# Fitting a nanobody to a glyoxalase-like protein

How does a binder grip a surface where oily side chains lie among charged ones? Burying the oily groups is favorable, but any polar group covered along with them loses water and needs a new partner. That is the problem at this site, a helix and neighboring loops on a glyoxalase-like domain-containing protein from Ktedonobacteria. All structures and binding outcomes here come from computation, and none has been measured.

Target sequence: MAQLLQITFDSANPQKLALFWAEVLGYHLQPPPHGFVSWEEWHQKEGHAQNAYDFAAIIDPKGLDSRIFFQRVPEPKAAKNRVHLDVNVSRRISEQPEEVKQNFVASEAERLKELGAREINRYNENGDYWITLADPEGNEFCIQ

Starting nanobody: EVQLVESGGGLVQAGGSLRLSCVASGITSDLDFIAWYRQPPGNERDWVATIVRDKKFYADSVKGRFTVSRDNAKNTLYLQMNSLEPEDTATYYCWDLYYEIWGQGTLVTVSS

Backbone model:
Amino acid sequence: MAQLLQITFDSANPQKLALFWAEVLGYHLQPPPHGFVSWEEWHQKEGHAQNAYDFAAIIDPKGLDSRIFFQRVPEPKAAKNRVHLDVNVSRRISEQPEEVKQNFVASEAERLKELGAREINRYNENGDYWITLADPEGNEFCIQ
Amino acid sequence: EVQLVESGGGLVQAGGSLRLSCVASGITSDLDFIAWYRQPPGNERDWVATIVRDKKFYADSVKGRFTVSRDNAKNTLYLQMNSLEPEDTATYYCWDLYYEIWGQGTLVTVSS
């Protein structure tokens, strides 16, 4: 039986990084449990002493994929990622011409840069096209 | 609820022109990726044209004859079809990537 996978980001600012990745993936911030107005209220009622902003999560609005979790850590990023996420932003137009797909991937890169990403490079060889970006905390990922 | 509604289809003679409209309702942002598809009778749905923000792309079979445009004030996408041929006979649909929705279609019949 295959196991389920959940991705967790270590982050200096979990709320802000979660909002960025929600835009990359078309996900939403996970709402607090039913009956609570905020995560702050939920944490207080559960008797937790922790800061509600030490964590964030984003969820697939269709409920198909595991959530992505973000947790505050004091250490800054110091080195290149050893795990690299690839996001297929053009999957739903796979039947359209390569020129359209490449233009859309480039357009998404510009949108994400307006939201705080930094472009590292572009790859266009052997019919493959992707753009490598860094998220607002410097984590490398690709869109294709 | 977001909806796309096509209109402007009908019967036209070969060599003629039609302008199709796709009106969006219930949207909260501009339609940044929207496309026209068509389904000829008894055949699969084919891609026709796409707007990606301010760039426009066309299938080879319609290039030079069809023009896509957008009026953001009216939340409307247009497909201007000129020099129509019988092979252009199809039900035409608009489709939005971000909302992941189709319109109901508008029938275009081109007579020889």

Numbering runs sequentially along each chain, without an antibody scheme. Every edit is to the binder, and each design is made from the best so far, the baseline.

## Leu97Ile

Leu97, in the binder's CDR3 loop, packs against target Arg92 and Phe104. Does the model say Leu97Ile helps or harms binding?

It helps, and becomes the baseline. Ile97 keeps target Phe104 and trades Arg92 for Ile93, so branching nearer the backbone may suit this hydrophobic patch.

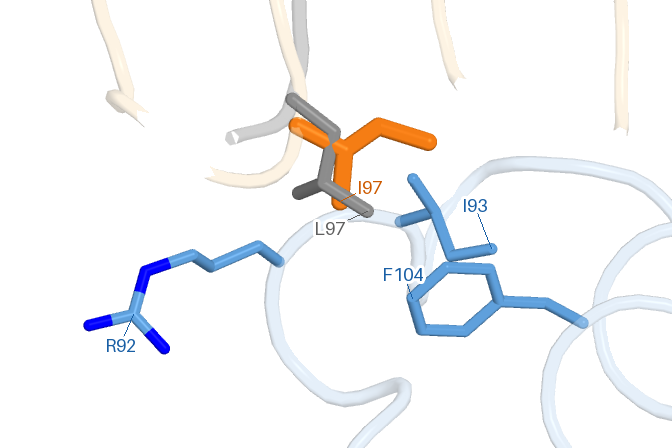
Leu97Ile beside target Arg92, Ile93 and Phe104, with the old side chain gray, the new one orange and target residues blue. Dashes in these pictures mark polar contacts in a single prediction; a bond that most other predictions lack is treated as absent in the text.

## Phe33Trp+Glu100Ser

Phe33 in CDR1 rests on target Phe104 and Ser107, while Glu100 in CDR3 forms salt bridges with target Lys62 and Arg92. Would this pair help or hurt the predicted interaction?

It hurts badly, leaving no reliable pose. Tryptophan may be too bulky, and serine cannot form salt bridges, but their effects cannot be separated.

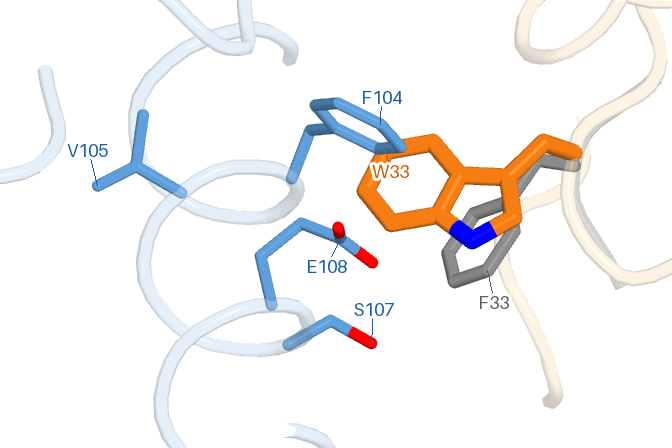
Phe33Trp laid onto the baseline pose, near target Phe104, Ser107 and Glu108.

## Lys55Phe+Tyr98Phe

Lys55 in CDR2 hydrogen-bonds to target Asn103. Tyr98 in CDR3 packs on target Phe104 and Glu108 and hydrogen-bonds to the latter. Is affinity expected to rise with phenylalanine at both?

No, a large decrease is expected. Phe55 merely packs on target Asn103, and Phe98 only grazes target Gly26 and Arg111. Losing the hydrogen-bond donors probably contributes.

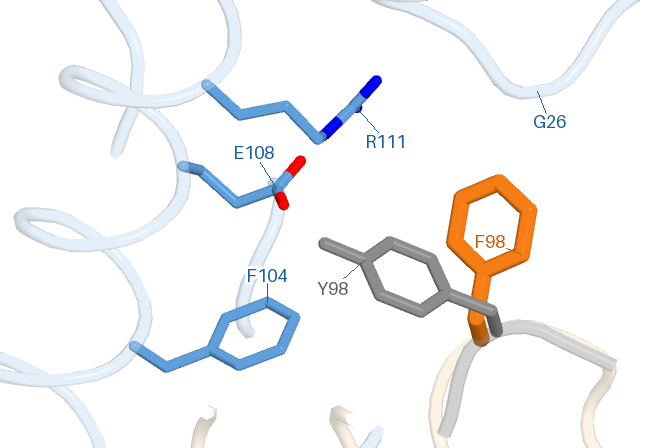
Tyr98Phe with target Gly26, Phe104, Glu108 and Arg111.

## Phe57Tyr

Phe57 in CDR2 lies against target Glu99, Val100 and Asn103. Where does Phe57Tyr land relative to the baseline?

Below it, by prediction. Tyr57 keeps the packing and hydrogen-bonds to target Asn103, but binder Lys55 loses its bond there. The new bond may simply displace a better one.

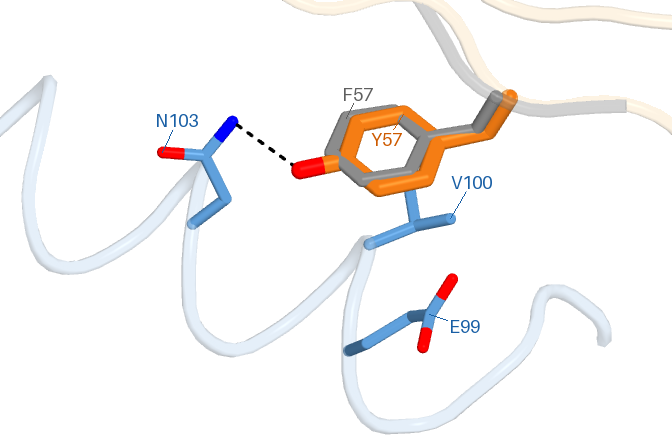
Phe57Tyr with target Glu99, Val100 and Asn103.

## Val52Thr+Lys55Asn+Tyr98Pro

Val52 in CDR2 only brushes the target helix, Lys55 bonds to target Asn103, and Tyr98 holds target Phe104 and Glu108. Do these edits help or harm modelled binding?

They harm it. Thr52 bonds to target Asn103 as Asn55 nearly lets go, and the backbones of Pro98 and binder Ile97 bond to target Arg92. These gains apparently cannot replace the tyrosine's contacts and a lost bond from binder Arg53 to target Ser107.

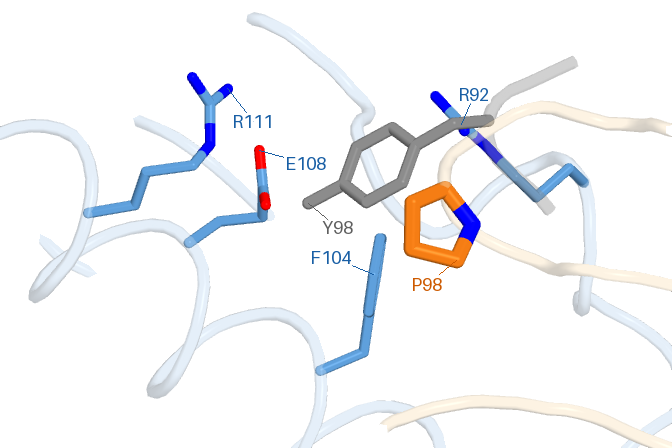
Tyr98Pro with target Arg92, Phe104, Glu108 and Arg111.

## Tyr98Phe

This edit removes only the hydroxyl through which Tyr98 bonds to target Glu108. Would that help or hurt the computed interaction?

It hurts. Phe98 makes no lasting target contact, suggesting that the hydroxyl helps seat the ring against target Phe104.

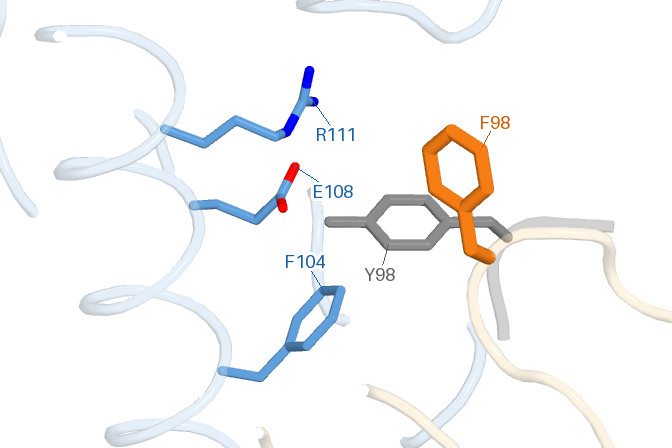
Tyr98Phe with target Phe104, Glu108 and Arg111.

## Phe33His+Ile97Tyr

Phe33 and Ile97 both touch target Phe104, with Phe33 also on target Ser107 and Ile97 on target Ile93. Should we expect higher affinity from this pair?

No, lower affinity is expected. Tyr97 packs on target Arg92, Ile93 and Phe104, and binder Glu100 gains a salt bridge to target Arg91, but His33 loses steady contact. The more polar ring may cover the patch poorly, though neither edit is isolated.

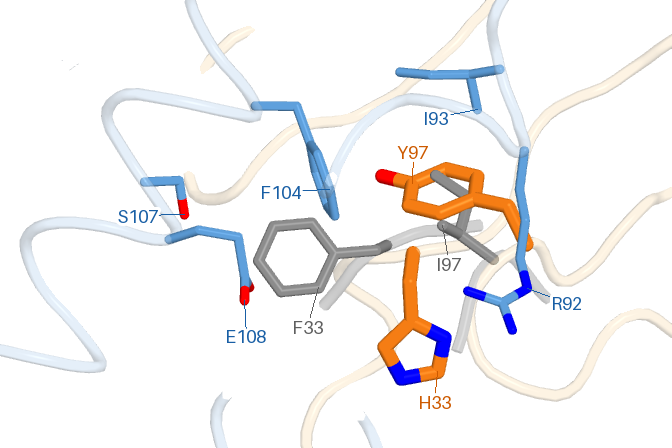
Ile97Tyr and Phe33His with target Arg92, Ile93, Phe104 and Ser107.

## Ala35Leu+Phe57Tyr+Tyr98Val

Ala35 in CDR1 grazes target Gln96, Phe57 covers target Glu99, Val100 and Asn103, and Tyr98 holds target Phe104 and Glu108. Where does this design fall against the baseline?

Far below it in the prediction, with no dependable pose. Tyr57 has already fared worse alone, valine cannot bond to target Glu108 as tyrosine does, and leucine may add crowding.

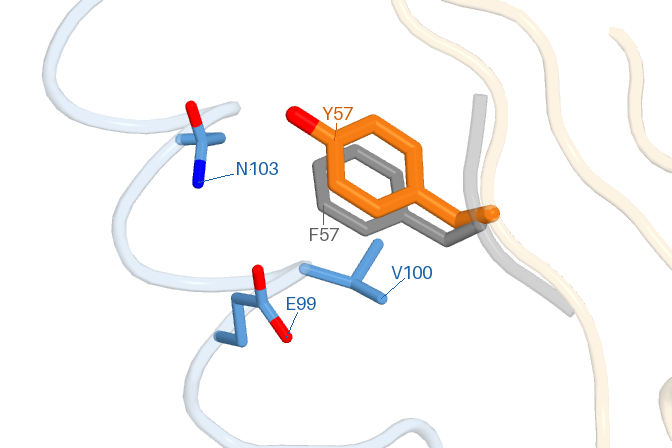
Phe57Tyr laid onto the baseline pose, beside target Glu99, Val100 and Asn103.

## Ile97Lys+Glu100Asn

Ile97 sits on target Ile93 and Phe104, and Glu100 pairs with target Lys62 and Arg92. Is this change predicted to help or harm binding?

It harms it greatly, and no trustworthy pose emerges. Plausibly, lysine brings a charge onto a hydrophobic patch near target Arg92 just as the nearby negative charge disappears.

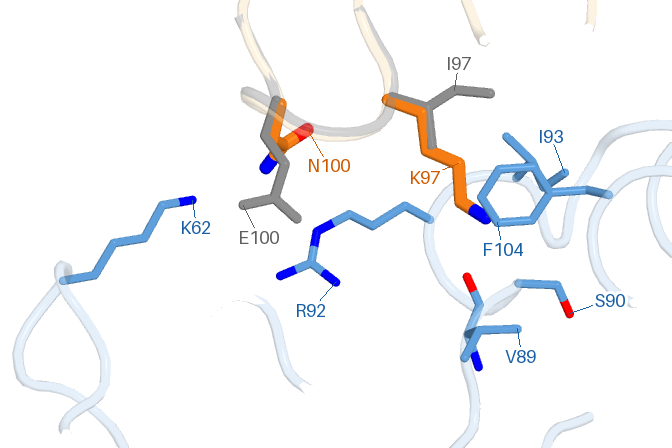
Ile97Lys and Glu100Asn laid onto the baseline pose, near target Lys62, Arg92, Ile93 and Phe104.

## Leu31Tyr+Tyr99Ser+Glu100Ala

Leu31 in CDR1 and Tyr99 in CDR3 have no stable target contacts, whereas Glu100 bridges to target Lys62 and Arg92. Would these edits help or hurt in the model?

They help, and together become the baseline. Tyr31 and Ser99 stay clear of the target, Ala100 packs on target Arg92, and binder Arg53 gains packing on target Ser107. The contacts do not readily explain the gain, but the salt bridges appear dispensable here.

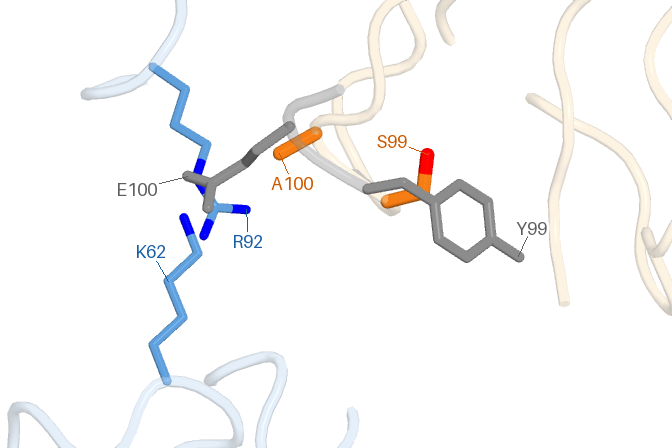
Glu100Ala and Tyr99Ser with target Lys62 and Arg92.

## Ile97Leu

Ile97 packs on target Ile93 and Phe104, and its backbone now bonds to target Arg92. Is leucine expected to raise affinity in this setting?

No, a large drop is expected. Leu97 keeps the packing but loses the backbone bond. Binder Phe33 slips from target Ile93 toward Ser107, and binder Trp47 leaves target Val100. Isoleucine's shape may help position the wider interface.

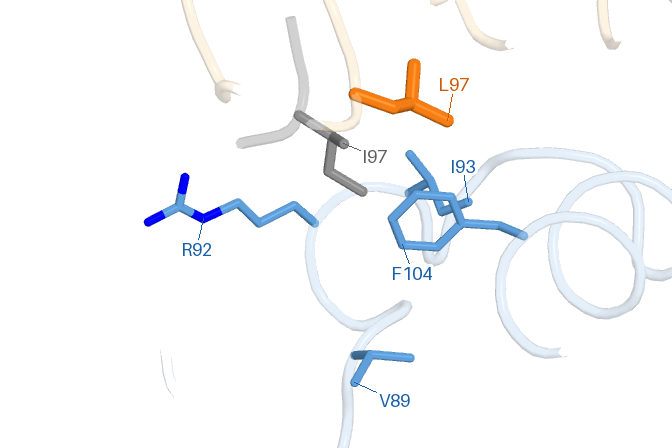
Ile97Leu with target Val89, Arg92, Ile93 and Phe104.

## Phe33Tyr+Phe57His

Phe33 packs on target Ile93 and Phe104, and Phe57 on target Glu99, Val100 and Asn103. Where do more polar rings place the design?

Below the baseline, as modelled. Tyr33 bonds to target Gln96 and His57 to target Asn103, while binder Lys55 loses its bond to that asparagine, as it does with Tyr57. The new bonds may not repay the cost of burying polar groups.

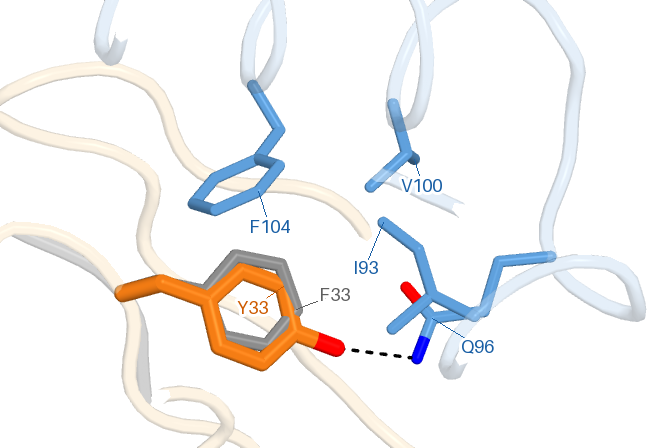
Phe33Tyr with target Ile93, Gln96, Val100 and Phe104.

## Arg53Ile+Tyr98Phe

Arg53 in CDR2 packs on and hydrogen-bonds to target Ser107, while Tyr98 bonds to target Glu108. Does this pair help or harm predicted binding?

It harms it severely. Ile53 hardly reaches target Ser107. Phe98 retains the packing and makes a backbone bond to target Arg92, but has no hydroxyl for Glu108. The lost side-chain bonds probably matter.

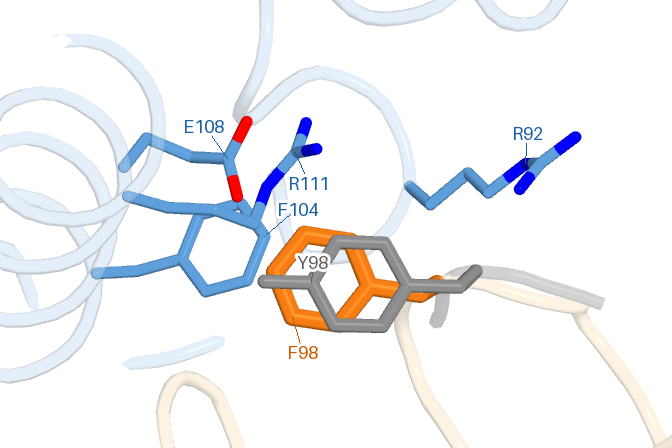
Tyr98Phe with target Arg92, Phe104, Glu108 and Arg111.

## Asp32Ser

Asp32 in CDR1 just skims target Ser107 and Arg111. Would serine help or hurt the modelled interaction?

Neither, really, so the baseline stands. Ser32 only skims target Ser107, suggesting that the charge contributes little.

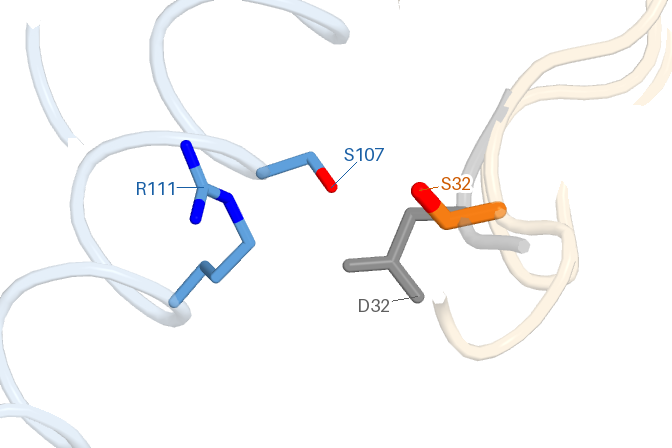
Asp32Ser with target Ser107 and Arg111.

## Asp32Ser+Val52Leu

Asp32 again lies at the fringe of target Ser107 and Arg111, while Val52 packs on target Asn103. Is this pair expected to increase affinity?

Yes, an increase is expected, and both edits enter the baseline. Ser32 has no steady contact, but Leu52 reaches target Phe104 as well as Asn103. Binder Tyr31 now packs on target Glu110 and Arg111 and bonds to Glu114, while binder Arg53 releases target Ser107. Since Ser32 alone changes little, leucine's longer reach is the likelier cause.

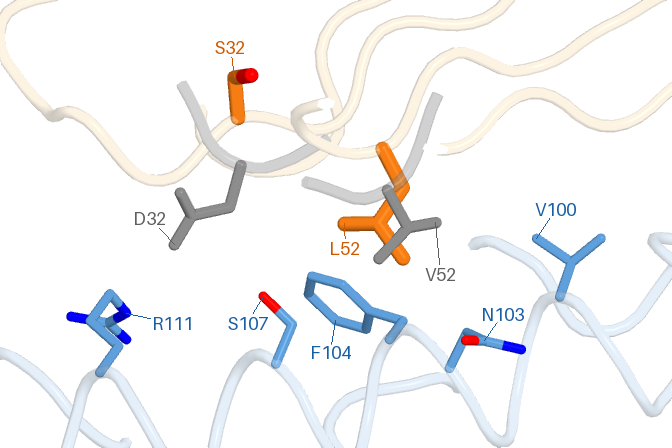
Val52Leu and Asp32Ser with target Asn103, Phe104, Ser107 and Arg111.

## Ala35His+Tyr98Asn

Ala35 lightly touches target Gln96, and Tyr98 spans target Phe104 and Glu108. Where does this design land against the baseline?

Far below it, by prediction. His35 bonds to target Gln96 and the Asn98 backbone to target Arg92, but the tyrosine's contacts vanish and binder Leu52 leaves target Phe104. Uncovering that ring probably outweighs the new bonds.

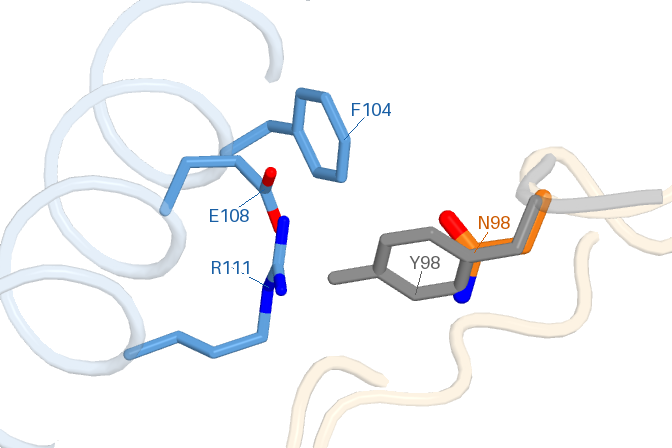
Tyr98Asn with target Phe104, Glu108 and Arg111.

## Tyr31Leu+Ala35Gln+Tyr98Ser

Tyr31 lies along target Glu110, Arg111 and Glu114, Ala35 skims target Gln96, and Tyr98 holds target Phe104 and Glu108. Do these edits help or harm computed binding?

They harm it greatly. Gln35 bonds to target Gln96, the Ser98 backbone to target Arg92, and binder Arg53 pairs with target Glu114. However, Leu31 loses contact and binder Phe33 leaves target Ile93, Gln96 and Val100. Lost aromatic packing is a likely cause.

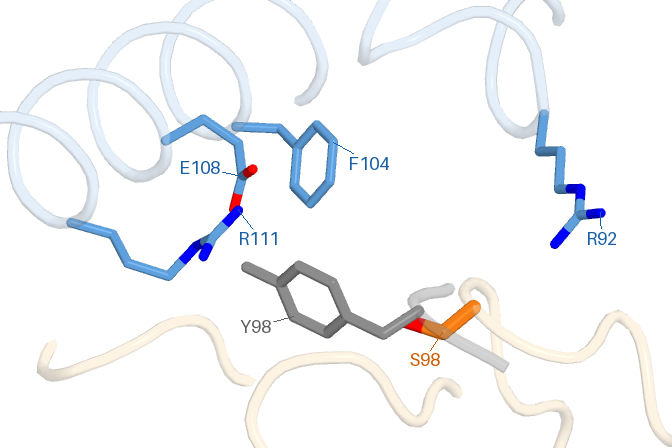
Tyr98Ser with target Arg92, Phe104, Glu108 and Arg111.

## What this target wants

The best design carries Leu31Tyr+Asp32Ser+Val52Leu+Leu97Ile+Tyr99Ser+Glu100Ala. It is predicted to bind far better than the starting nanobody, with a confidently modelled interface.

Final nanobody: EVQLVESGGGLVQAGGSLRLSCVASGITSDYSFIAWYRQPPGNERDWVATILRDKKFYADSVKGRFTVSRDNAKNTLYLQMNSLEPEDTATYYCWDIYSAIWGQGTLVTVSS

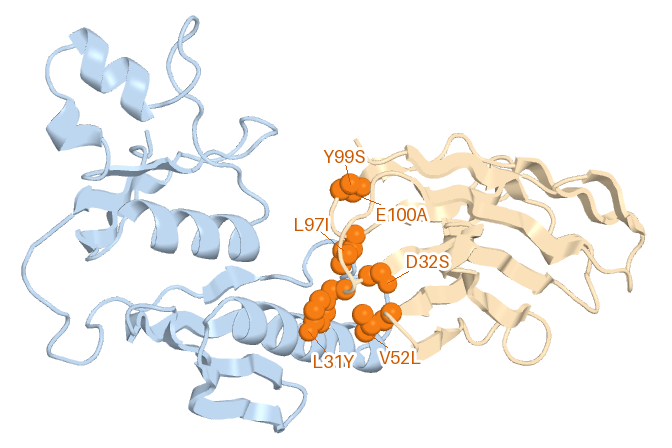
The final complex, with the target pale blue, the binder pale orange and side chains that differ from the start as orange spheres.

The predictions favor hydrophobic cover over target Ile93, Val100 and Phe104, shared among binder Phe33, Leu52, Phe57, Trp95 and Ile97. Shape matters, since isoleucine beats leucine at binder position 97 in both settings.

Around that core they favor well-placed polar partners: binder Tyr98 for target Glu108, Lys55 for target Asn103, and Tyr31 for target Glu114. Binder Tyr37, Trp47 and Thr50, never edited, bond to target Gln96. Alanine suffices at binder position 100.

They argue against replacing binder Tyr98 or adding polarity at position 57. Other residues at binder positions 33 and 35, and lysine at 97, also fare poorly, though only in combinations. On this surface, a new hydrogen bond seldom appears worth the packing or existing bond it displaces.